# Shaping a helical minibinder against peptidyl-tRNA hydrolase

The target was peptidyl-tRNA hydrolase from Crocosphaera. Its site spanned helices and loops, with tyrosines and other hydrophobic side chains lying among charged residues.

Target sequence: MFIKGQVFNTLGVPTEDMVEWGIELLTLGYDSPNLRILAGLTDLNDRWEVTDYVNKTLKDFNISELTGKDAVIAYTSVILKEFLTRKISQERMLRQIEQLYLSWDYLKEIMDFYLLWNAKYDLSYGDVQYYWPDATRDNINRIIKEQAEMWLKNYS

The starting design, a 68-residue minibinder: SELSEEAERLMREAEEKAKEAIANGDEYARKMALQLYANARHALSNAPSDEDLERKLERVEELIREIR

A model of the two together, with the target as the first chain:
């Protein structure tokens, strides 16, 4: 839950998502002076103000910002957990991780999901893919789920 | 264009890694070649059309097939 706020600055998240995160925390029963202000902000064009209240909210809960590779790894964990709990589809999970991979200089720690996405993409148009040994149309979705579970085990 | 130049660089690197994978059977070299090939394909899909670069990508794909 707090991981989203810890990565907002590093990942350049829209201010709408920052305010929505504040509302989500209140809904779960968290409370602080800066959290109340964050969740109530309406001028989403004032990125400086919204970001300031994200930082103050993290400080209220004594939680540090994540930066660099650590932020990407932490956010990948969130994406994979949302996929495994069926909050997002497999396609959405793979596309989000693809965007992280491409934006963060082909980060090797998430490279396997980029390879799996390309395998699945090619399998949607034919029977031939080069990216993952033994992956076929029949088993690709199971392989992706197994890899998500394994990744979380290795990085948690 | 910057995307065309990046794609060409990625194709050169993918070719080098594919040759390493073929010669050594190295799983890491195979994965690197595949991700570089995929990166080049992505870059070309967003770049102006260029038949010479598309042919170069096809030649890299031929090497990728030899790894399998």
């Amino acid at each position: 839950m707090f991981i989203k706020g810890q990565v907002f600055n590093t990942l350049g998240v829209p201010t709408e998502d920052m305010v929505e995160w504040g509302i989500e925390l209140l809904t779960l029963g968290y409370d602080s002076p800066n959290l109340r202000i964050l969740a109530g902000l309406t001028d989403l064009n004032d990125r400086w103000e919204v970001t300031d209240y994200v930082n103050k909210t993290l400080k209220d809960f004594n939680i540090s910002e994540l930066t660099g590779k650590d932020a990407v790894i932490a956010y990948t964990s969130v994406i994979l957990k949302e996929f495994l709990t069926r909050k997002i589809s497999q396609e959405r999970m793979l596309r989000q991780i693809e965007q992280l991979y491409l934006s963060w200089d082909y980060l090797k720690e998430i490279m396997d999901f980029y390879l799996l996405w390309n395998a699945k993409y090619d399998l949607s148009y034919g029977d031939v893919q080069y990216y993952w040994p033994d992956a076929t149309r029949d088993n690709i979705n199971r392989i992706i789920k197994e890899q998500a579970e394994m990744w979380l085990k290795n990085y948690s | 264009s910057e995307l065309s130049e990046e794609a060409e660089r990625l194709m050169r690197e993918a070719e080098e890694k594919a040759k390493e994978a073929i010669a050594n059977g190295d799983e890491y070299a195979r994965k690197m070649a595949l991700q570089l090939y995929a990166n080049a394909r992505h870059a070309l899909s967003n770049a102006p059309s260029d038949e010479d670069l598309e042919r170069k990508l096809e030649r890299v794909e031929e090497l990728i097939r030899e790894i399998r």

Every structure and effect on binding described here was inferred by computation, and none was measured. A script chose the replacements, applying each set to the working design, the best one so far. Residues numbered up to 68 below belong to the binder, and higher numbers to the target.

At the start, binder helix 2 supplied most of the interface. Lys31 and Arg41 formed salt bridges with target Asp112 and Asp122, respectively, while the residues between them met the target's tyrosines. Glu61, Ile64 and Arg65 of helix 3, with the terminal Arg68, gathered around target Tyr130.

## Helix 2 and its charged side chains

H42R, on helix 2, came out ahead in the prediction and became part of the working design. Arginine rested against target Leu102 as histidine had. Binder Gln35 gained packing against Tyr101 and Tyr114, although hydrogen bonds to Tyr106, Tyr114 and Asn118 were lost elsewhere. The benefit may have come from the seating of the helix, since position 42 kept the same partner.

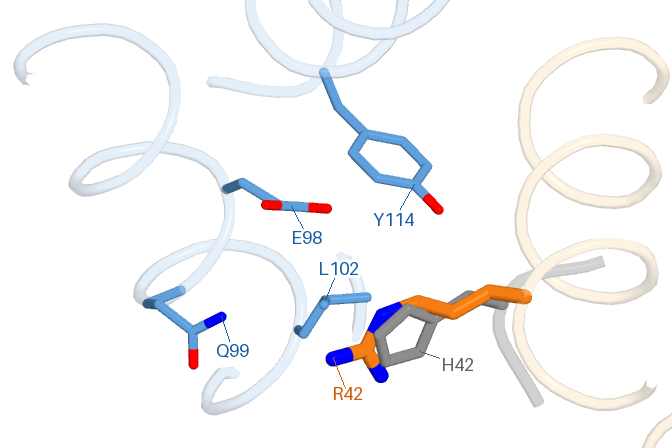
H42R, with the old side chain in gray, the new in orange, and target Glu98, Gln99, Leu102 and Tyr114 in blue. The close-ups each come from a single predicted structure, whose polar contacts are dashed; the text goes by what most predictions agree on, which may be fewer bonds.

K31V was predicted to weaken binding greatly and was dropped. Lysine had laid its hydrocarbon stem against target Met111 and Leu115 while its charged tip paired with Asp112. Short, uncharged valine cannot do both jobs, which may explain why the binder could no longer be placed reliably.

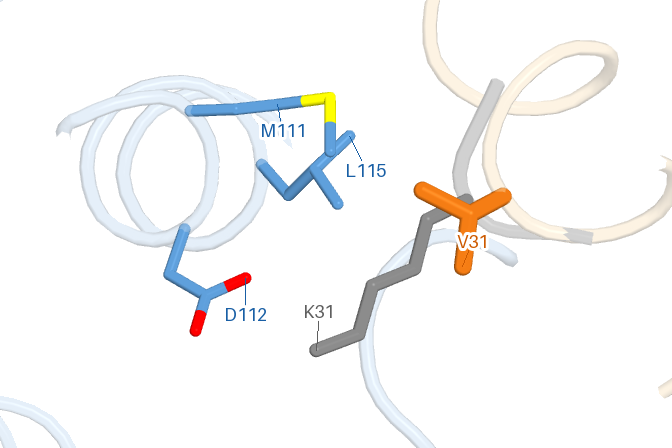
K31V beside target Met111, Asp112 and Leu115.

With M32A/E61N, the modelled interface deteriorated sharply, and the working design stood. Met32 on helix 2 had only grazed target Met111, while Glu61 on helix 3 had leaned on Tyr130. Both replacements shortened a side chain, but no dependable complex emerged to show which mattered.

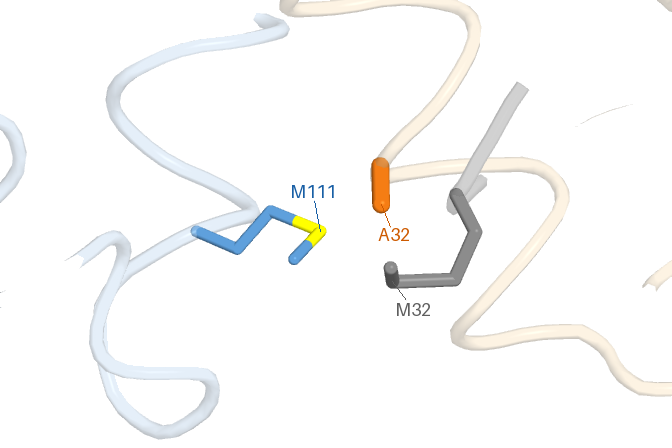
M32A near target Met111.

K31W/L34Y/Y37V/R42D fell far behind in the prediction and was discarded, its placement uncertain. These helix 2 replacements removed the charge facing target Asp112, enlarged the residue against Tyr130 and Tyr131, shrank another against Tyr131, and reversed the charge beside Leu102. A less positive helix probably suited this acidic site poorly, though shape changed too.

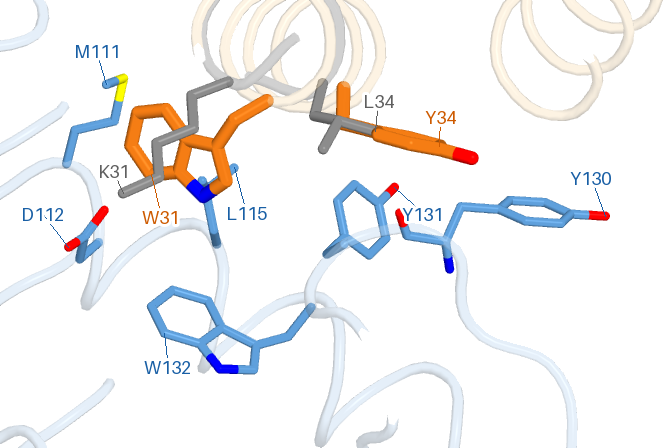
L34Y and K31W laid onto the earlier design's pose, with target Met111, Asp112, Leu115, Tyr130 and Tyr131.

## Around the target's tyrosines

E61K, on helix 3, was predicted to weaken binding and was not kept. Lysine lay against target Tyr130 just as glutamate had; both have a stem that can rest on an aromatic ring. The charge was reversed, but the contacts did not explain the setback.

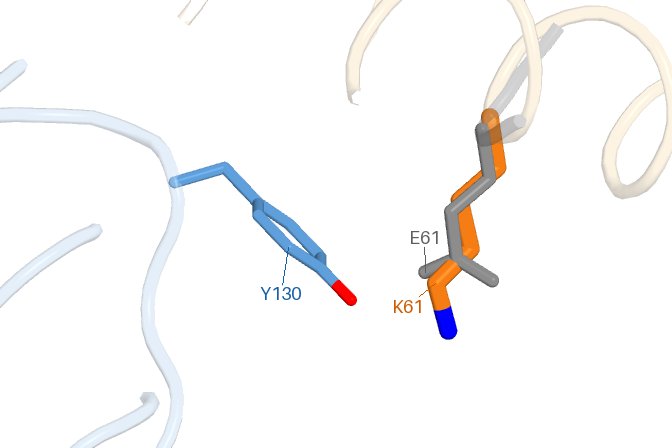
E61K next to target Tyr130.

The design carrying Q35S/Y37R/A38F/N39A came out far behind in the prediction and was set aside. Binder Gln35 and Asn39 had hydrogen-bonded to target Tyr101 and Tyr114, Tyr37 had touched Tyr131, and Ala38 had fitted against Tyr114 and Tyr131. Shortening the polar residues could have broken those bonds, and phenylalanine could have crowded the rings. Without a trustworthy arrangement, neither idea could be checked.

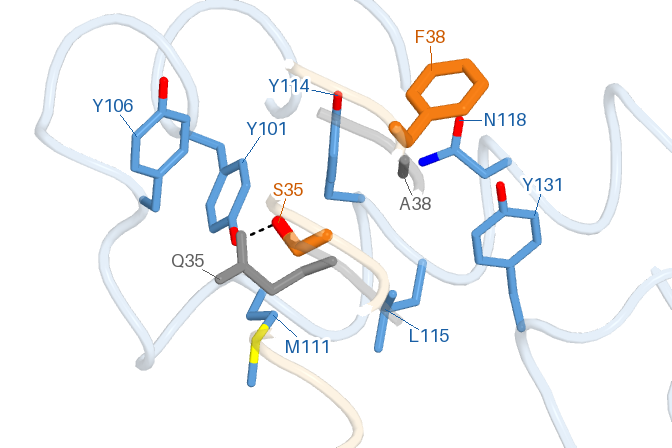
Q35S and A38F among target Tyr101, Tyr106, Met111, Tyr114 and Tyr131.

E6Y/K31R/L34H/N39H caused a large deterioration in the modelled interface and was rejected. Glu6 on helix 1 had no lasting partner, but Lys31 had paired with target Asp112, Leu34 had covered Tyr130 and Tyr131, and Asn39 had bonded to Tyr114. The binder found no convincing placement, and the loss could not be assigned to any one replacement.

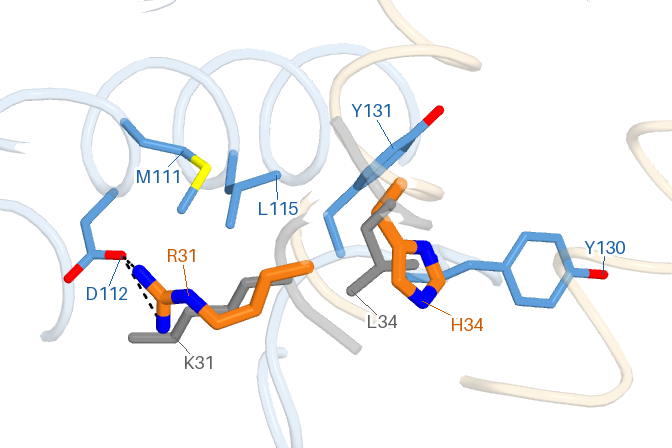
K31R and L34H with target Met111, Asp112, Leu115, Tyr130 and Tyr131.

## The target loop from Tyr130 to Pro133

R30F/Y37R, both on helix 2, was predicted to weaken binding severely and went no further. Phenylalanine lost the contact Arg30 had made with target Pro133, and Arg37 merely brushed Tyr130 where tyrosine had packed against Tyr131. The binder shifted, gaining contacts with Tyr106 but pulling Leu34 off Tyr130 and Tyr131. The new contacts apparently did not make up for those lost.

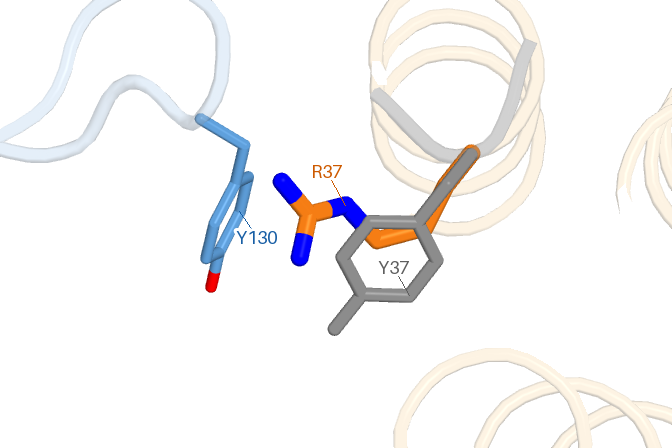
Y37R near target Tyr130, with the old binder laid onto the new pose.

Y28M/R68E came out about level in the prediction, so the working design was unchanged. Tyr28 on helix 2 had skimmed target Lys108 and Met111, whereas methionine met Pro133 in a different binding arrangement. Glu68 gave up arginine's contact with Tyr130. Similar outcomes can thus conceal different geometries.

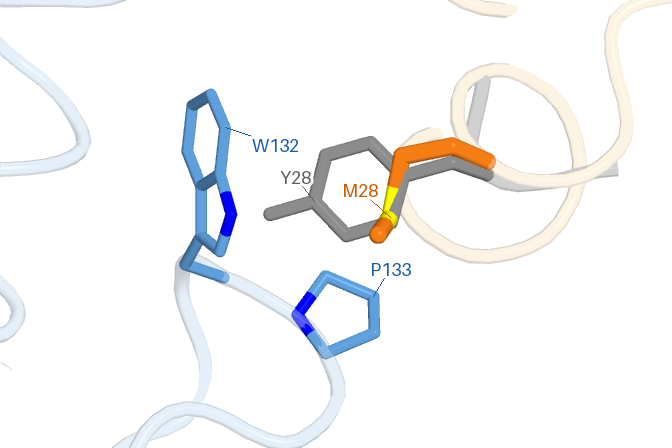
Y28M by target Trp132 and Pro133, with the old binder laid onto the new pose.

The modelled interface deteriorated with R30N/Y37F/A38N/R68L, which was not retained. Asn30 lost target Pro133, but Leu68 packed against Tyr130, Trp132 and Pro133, Phe37 met Tyr130, and Asn38 bonded to the Tyr130 backbone. Meanwhile, binder positions 38 and 39 both let go of Tyr114. Extra contact with the loop seems to have come at the expense of the neighboring target helix.

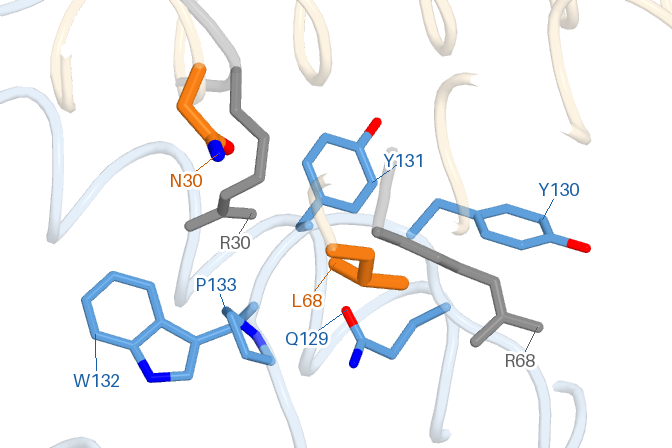
R68L and R30N along the target loop from Gln129 to Pro133.

L34F/A38V came out behind in the prediction and was dropped. Both helix 2 residues grew, yet Phe34 kept only target Tyr131, and Val38 exchanged Tyr114 for Tyr130. The binder moved, and its Tyr37 and Asn39 lost packing against Tyr131 and Tyr114, respectively. The added bulk may have prevented the earlier close fit.

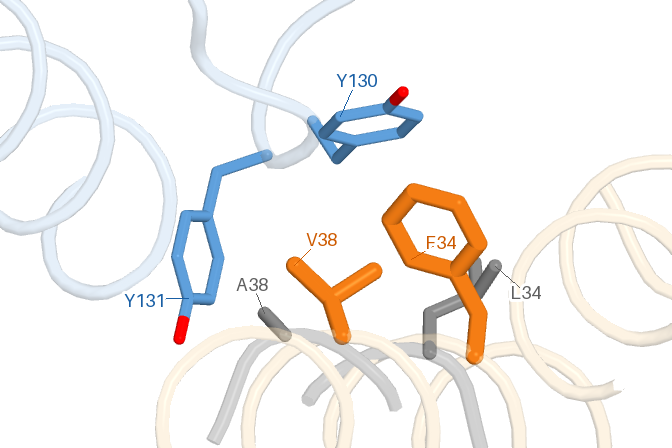
A38V and L34F against target Tyr130 and Tyr131, with the old binder laid onto the new pose.

## The target surface from Tyr106 to Asp122

A38K/R41L was predicted to weaken binding greatly and was discarded. It put a long, charged residue where alanine had nestled against target Tyr114 and Tyr131. It also removed the arginine group that paired with Asp122 and hydrogen-bonded to Tyr131. Either change could account for the absence of a reliable complex.

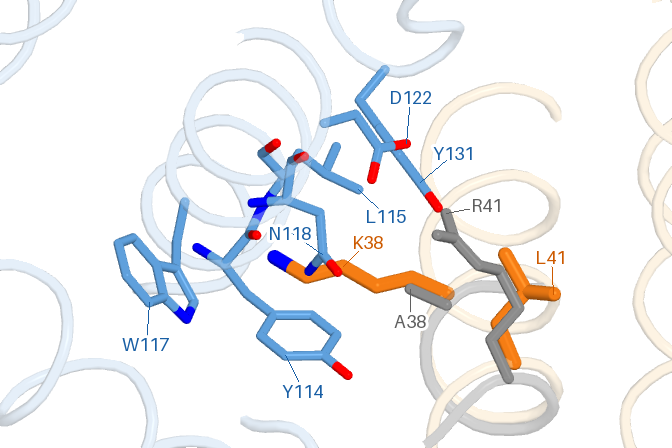
A38K and R41L laid onto the earlier design's pose, near target Tyr114, Asn118, Asp122 and Tyr131.

With E13R/N39H, the modelled interface improved, and both replacements entered the working design. Position 13 on helix 1, previously without a steady partner, now grazed target Tyr106. Asn39 had touched Tyr106 and Tyr114; histidine packed against Leu102 and Tyr106, hydrogen-bonded to Tyr106, and bonded to Tyr114 through its own backbone. Binder Gln35 and Leu36 also reached Tyr106. A ring able both to pack and to hydrogen-bond plausibly suited this patch, though N39H was never tested alone and had earlier belonged to an unfavorable set.

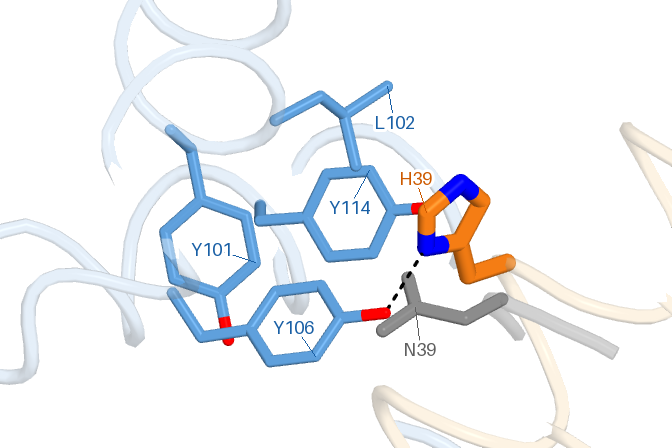
N39H among target Tyr101, Leu102, Tyr106 and Tyr114.

K31V/I64M fell far behind the new working design in the prediction and was rejected. Valine again removed the side chain spanning target Met111, Leu115 and Asp112, while methionine altered a helix 3 contact with Tyr130. The binder had no well-defined placement, echoing the result of K31V alone.

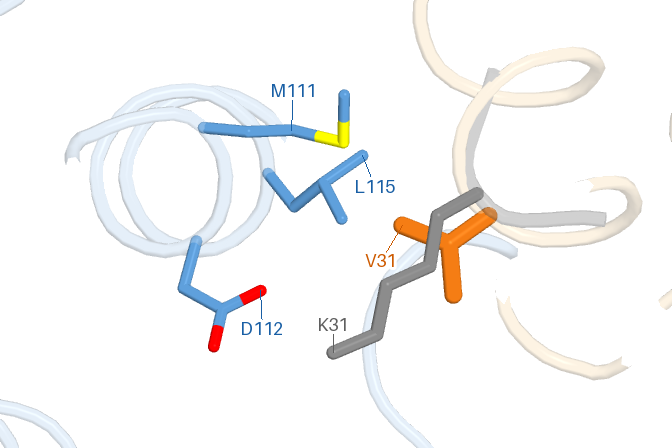
K31V laid onto the earlier design's pose, beside target Met111, Asp112 and Leu115.

R42F/E61A was predicted to weaken binding and was not adopted. By now Arg42 formed a salt bridge with target Glu98, and Glu61 still rested on Tyr130. Neither new residue held a steady contact, presumably because phenylalanine lacked the charge and alanine the reach.

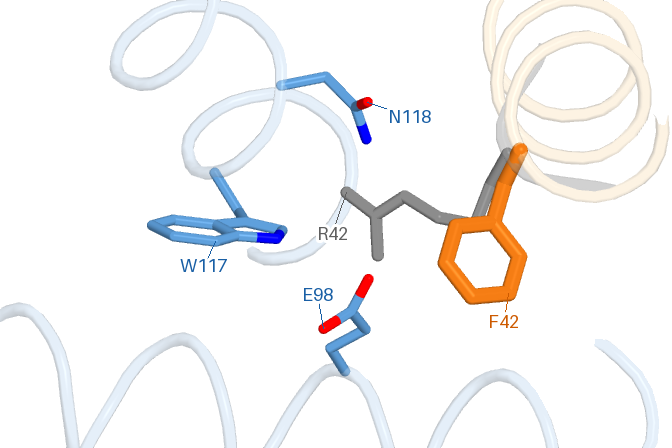
R42F with target Glu98, Trp117 and Asn118.

Under R30L/H39L/R41Y/R42Y, the modelled interface deteriorated severely, leaving the working design in place. Arg30 had hardly touched target Pro133, but His39 had bonded to Tyr106, and Arg41 and Arg42 had paired with Asp122 and Glu98. Leucine and tyrosine could not reproduce that polar network, a likely reason why no credible complex appeared.

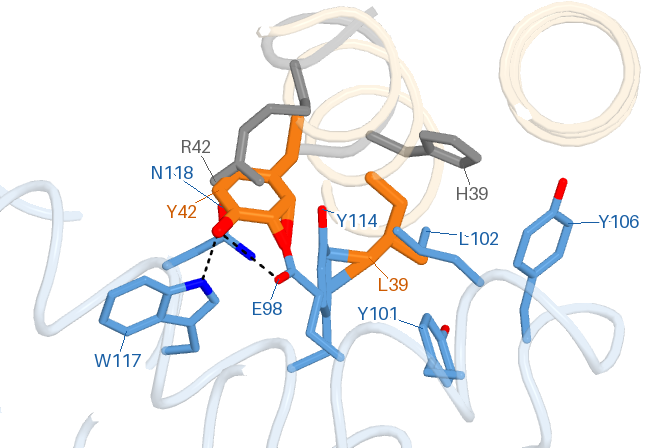
H39L and R42Y near target Glu98, Leu102, Tyr106, Tyr114 and Asn118.

R41K came out far behind in the prediction and was dropped. Lysine kept the positive charge but settled against target Tyr130, losing arginine's links to Asp122 and Tyr131. Packing against Tyr106 and Leu102 was lost elsewhere too. This single replacement suggested that charge was insufficient here: arginine's reach and broad hydrogen-bonding group probably mattered.

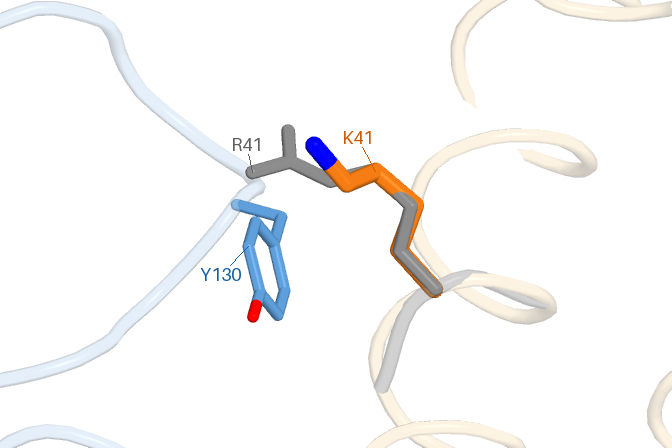
R41K by target Tyr130, with the old binder laid onto the new pose.

## Helices 2 and 3 across the site

S4V/L34I/N46G/E61K was predicted to strengthen binding and became the working design. Positions 4 on helix 1 and 46 on helix 2 had no steady target contact before or after. Ile34 only brushed target Tyr130 and Tyr131, where leucine had packed against Tyr131, and Lys61 kept glutamate's contact with Tyr130. Elsewhere, binder Tyr28 bonded to the Tyr106 backbone, Gln35 reached Leu115 and Ala38 reached Tyr130, while some packing against Tyr106 and Tyr131 disappeared. The gain may have reflected this overall resettling. No replacement could be credited separately, and E61K alone had been unfavorable in an earlier design.

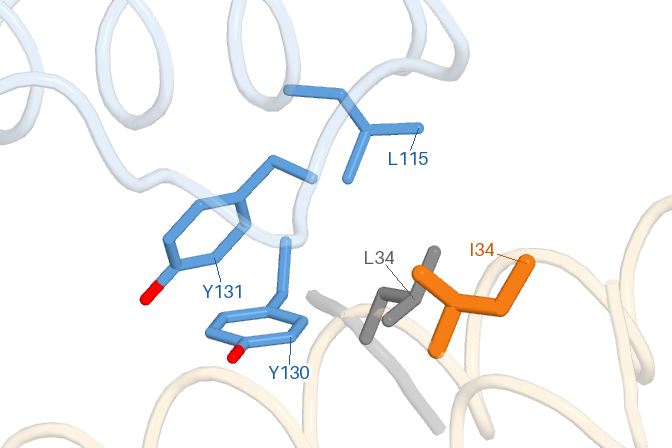
L34I beside target Leu115, Tyr130 and Tyr131.

K31R/I64Q made the modelled interface deteriorate sharply and was not kept. Arg31 retained target Met111 and the Asp112 salt bridge but lost Leu115. Gln64 traded isoleucine's packing against Tyr130 for a bond to its backbone. Binder His39 also lost hydrogen bonds to Tyr114 and Tyr131, and Arg41 its bridge to Asp122, suggesting that the local changes disturbed the fit farther along helix 2.

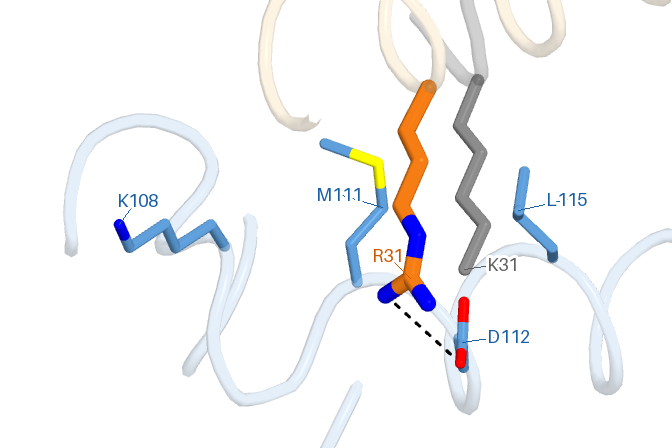
K31R with target Lys108, Met111, Asp112 and Leu115.

## The interface as a whole

The best design combined H42R, E13R/N39H and S4V/L34I/N46G/E61K. It came out far ahead of the start in the prediction, with a confidently modelled interface.

Its sequence: SELVEEAERLMRRAEEKAKEAIANGDEYARKMAIQLYAHARRALSGAPSDEDLERKLERVKELIREIR

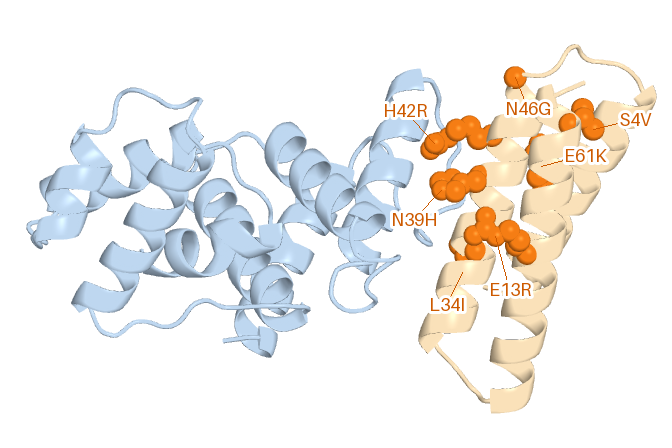
The whole final complex, with the target in pale blue, the binder in pale orange, and side chains that differ from the start as orange spheres.

For this target, the predictions favored a helix with positive side chains on either side of a closely fitted middle. Position 31 was best served by lysine, lying across target Met111 and Leu115 to reach Asp112. Positions 41 and 42 favored arginine: both finally paired with Asp122, and Arg42 also bonded to Asn118 and Tyr131.

Between them, the favored design had glutamine at 35 bonding to target Tyr101, a small alanine at 38, and histidine at 39, which ended up packing and bonding with Tyr114 and Tyr131. Binder Tyr28 and Met32 covered the area around Tyr106 and Met111, while Lys61 and Ile64 offered hydrocarbon surface to Tyr130 and Arg68 bonded to its backbone. These preferences were less certain, since they rested mostly on combined replacements.

The predictions argued against stripping the positive charges from positions 31, 41 and 42, enlarging position 38, or trading target Tyr114 for more contact with the loop. They also discouraged treating lysine and arginine as interchangeable, most clearly at position 41.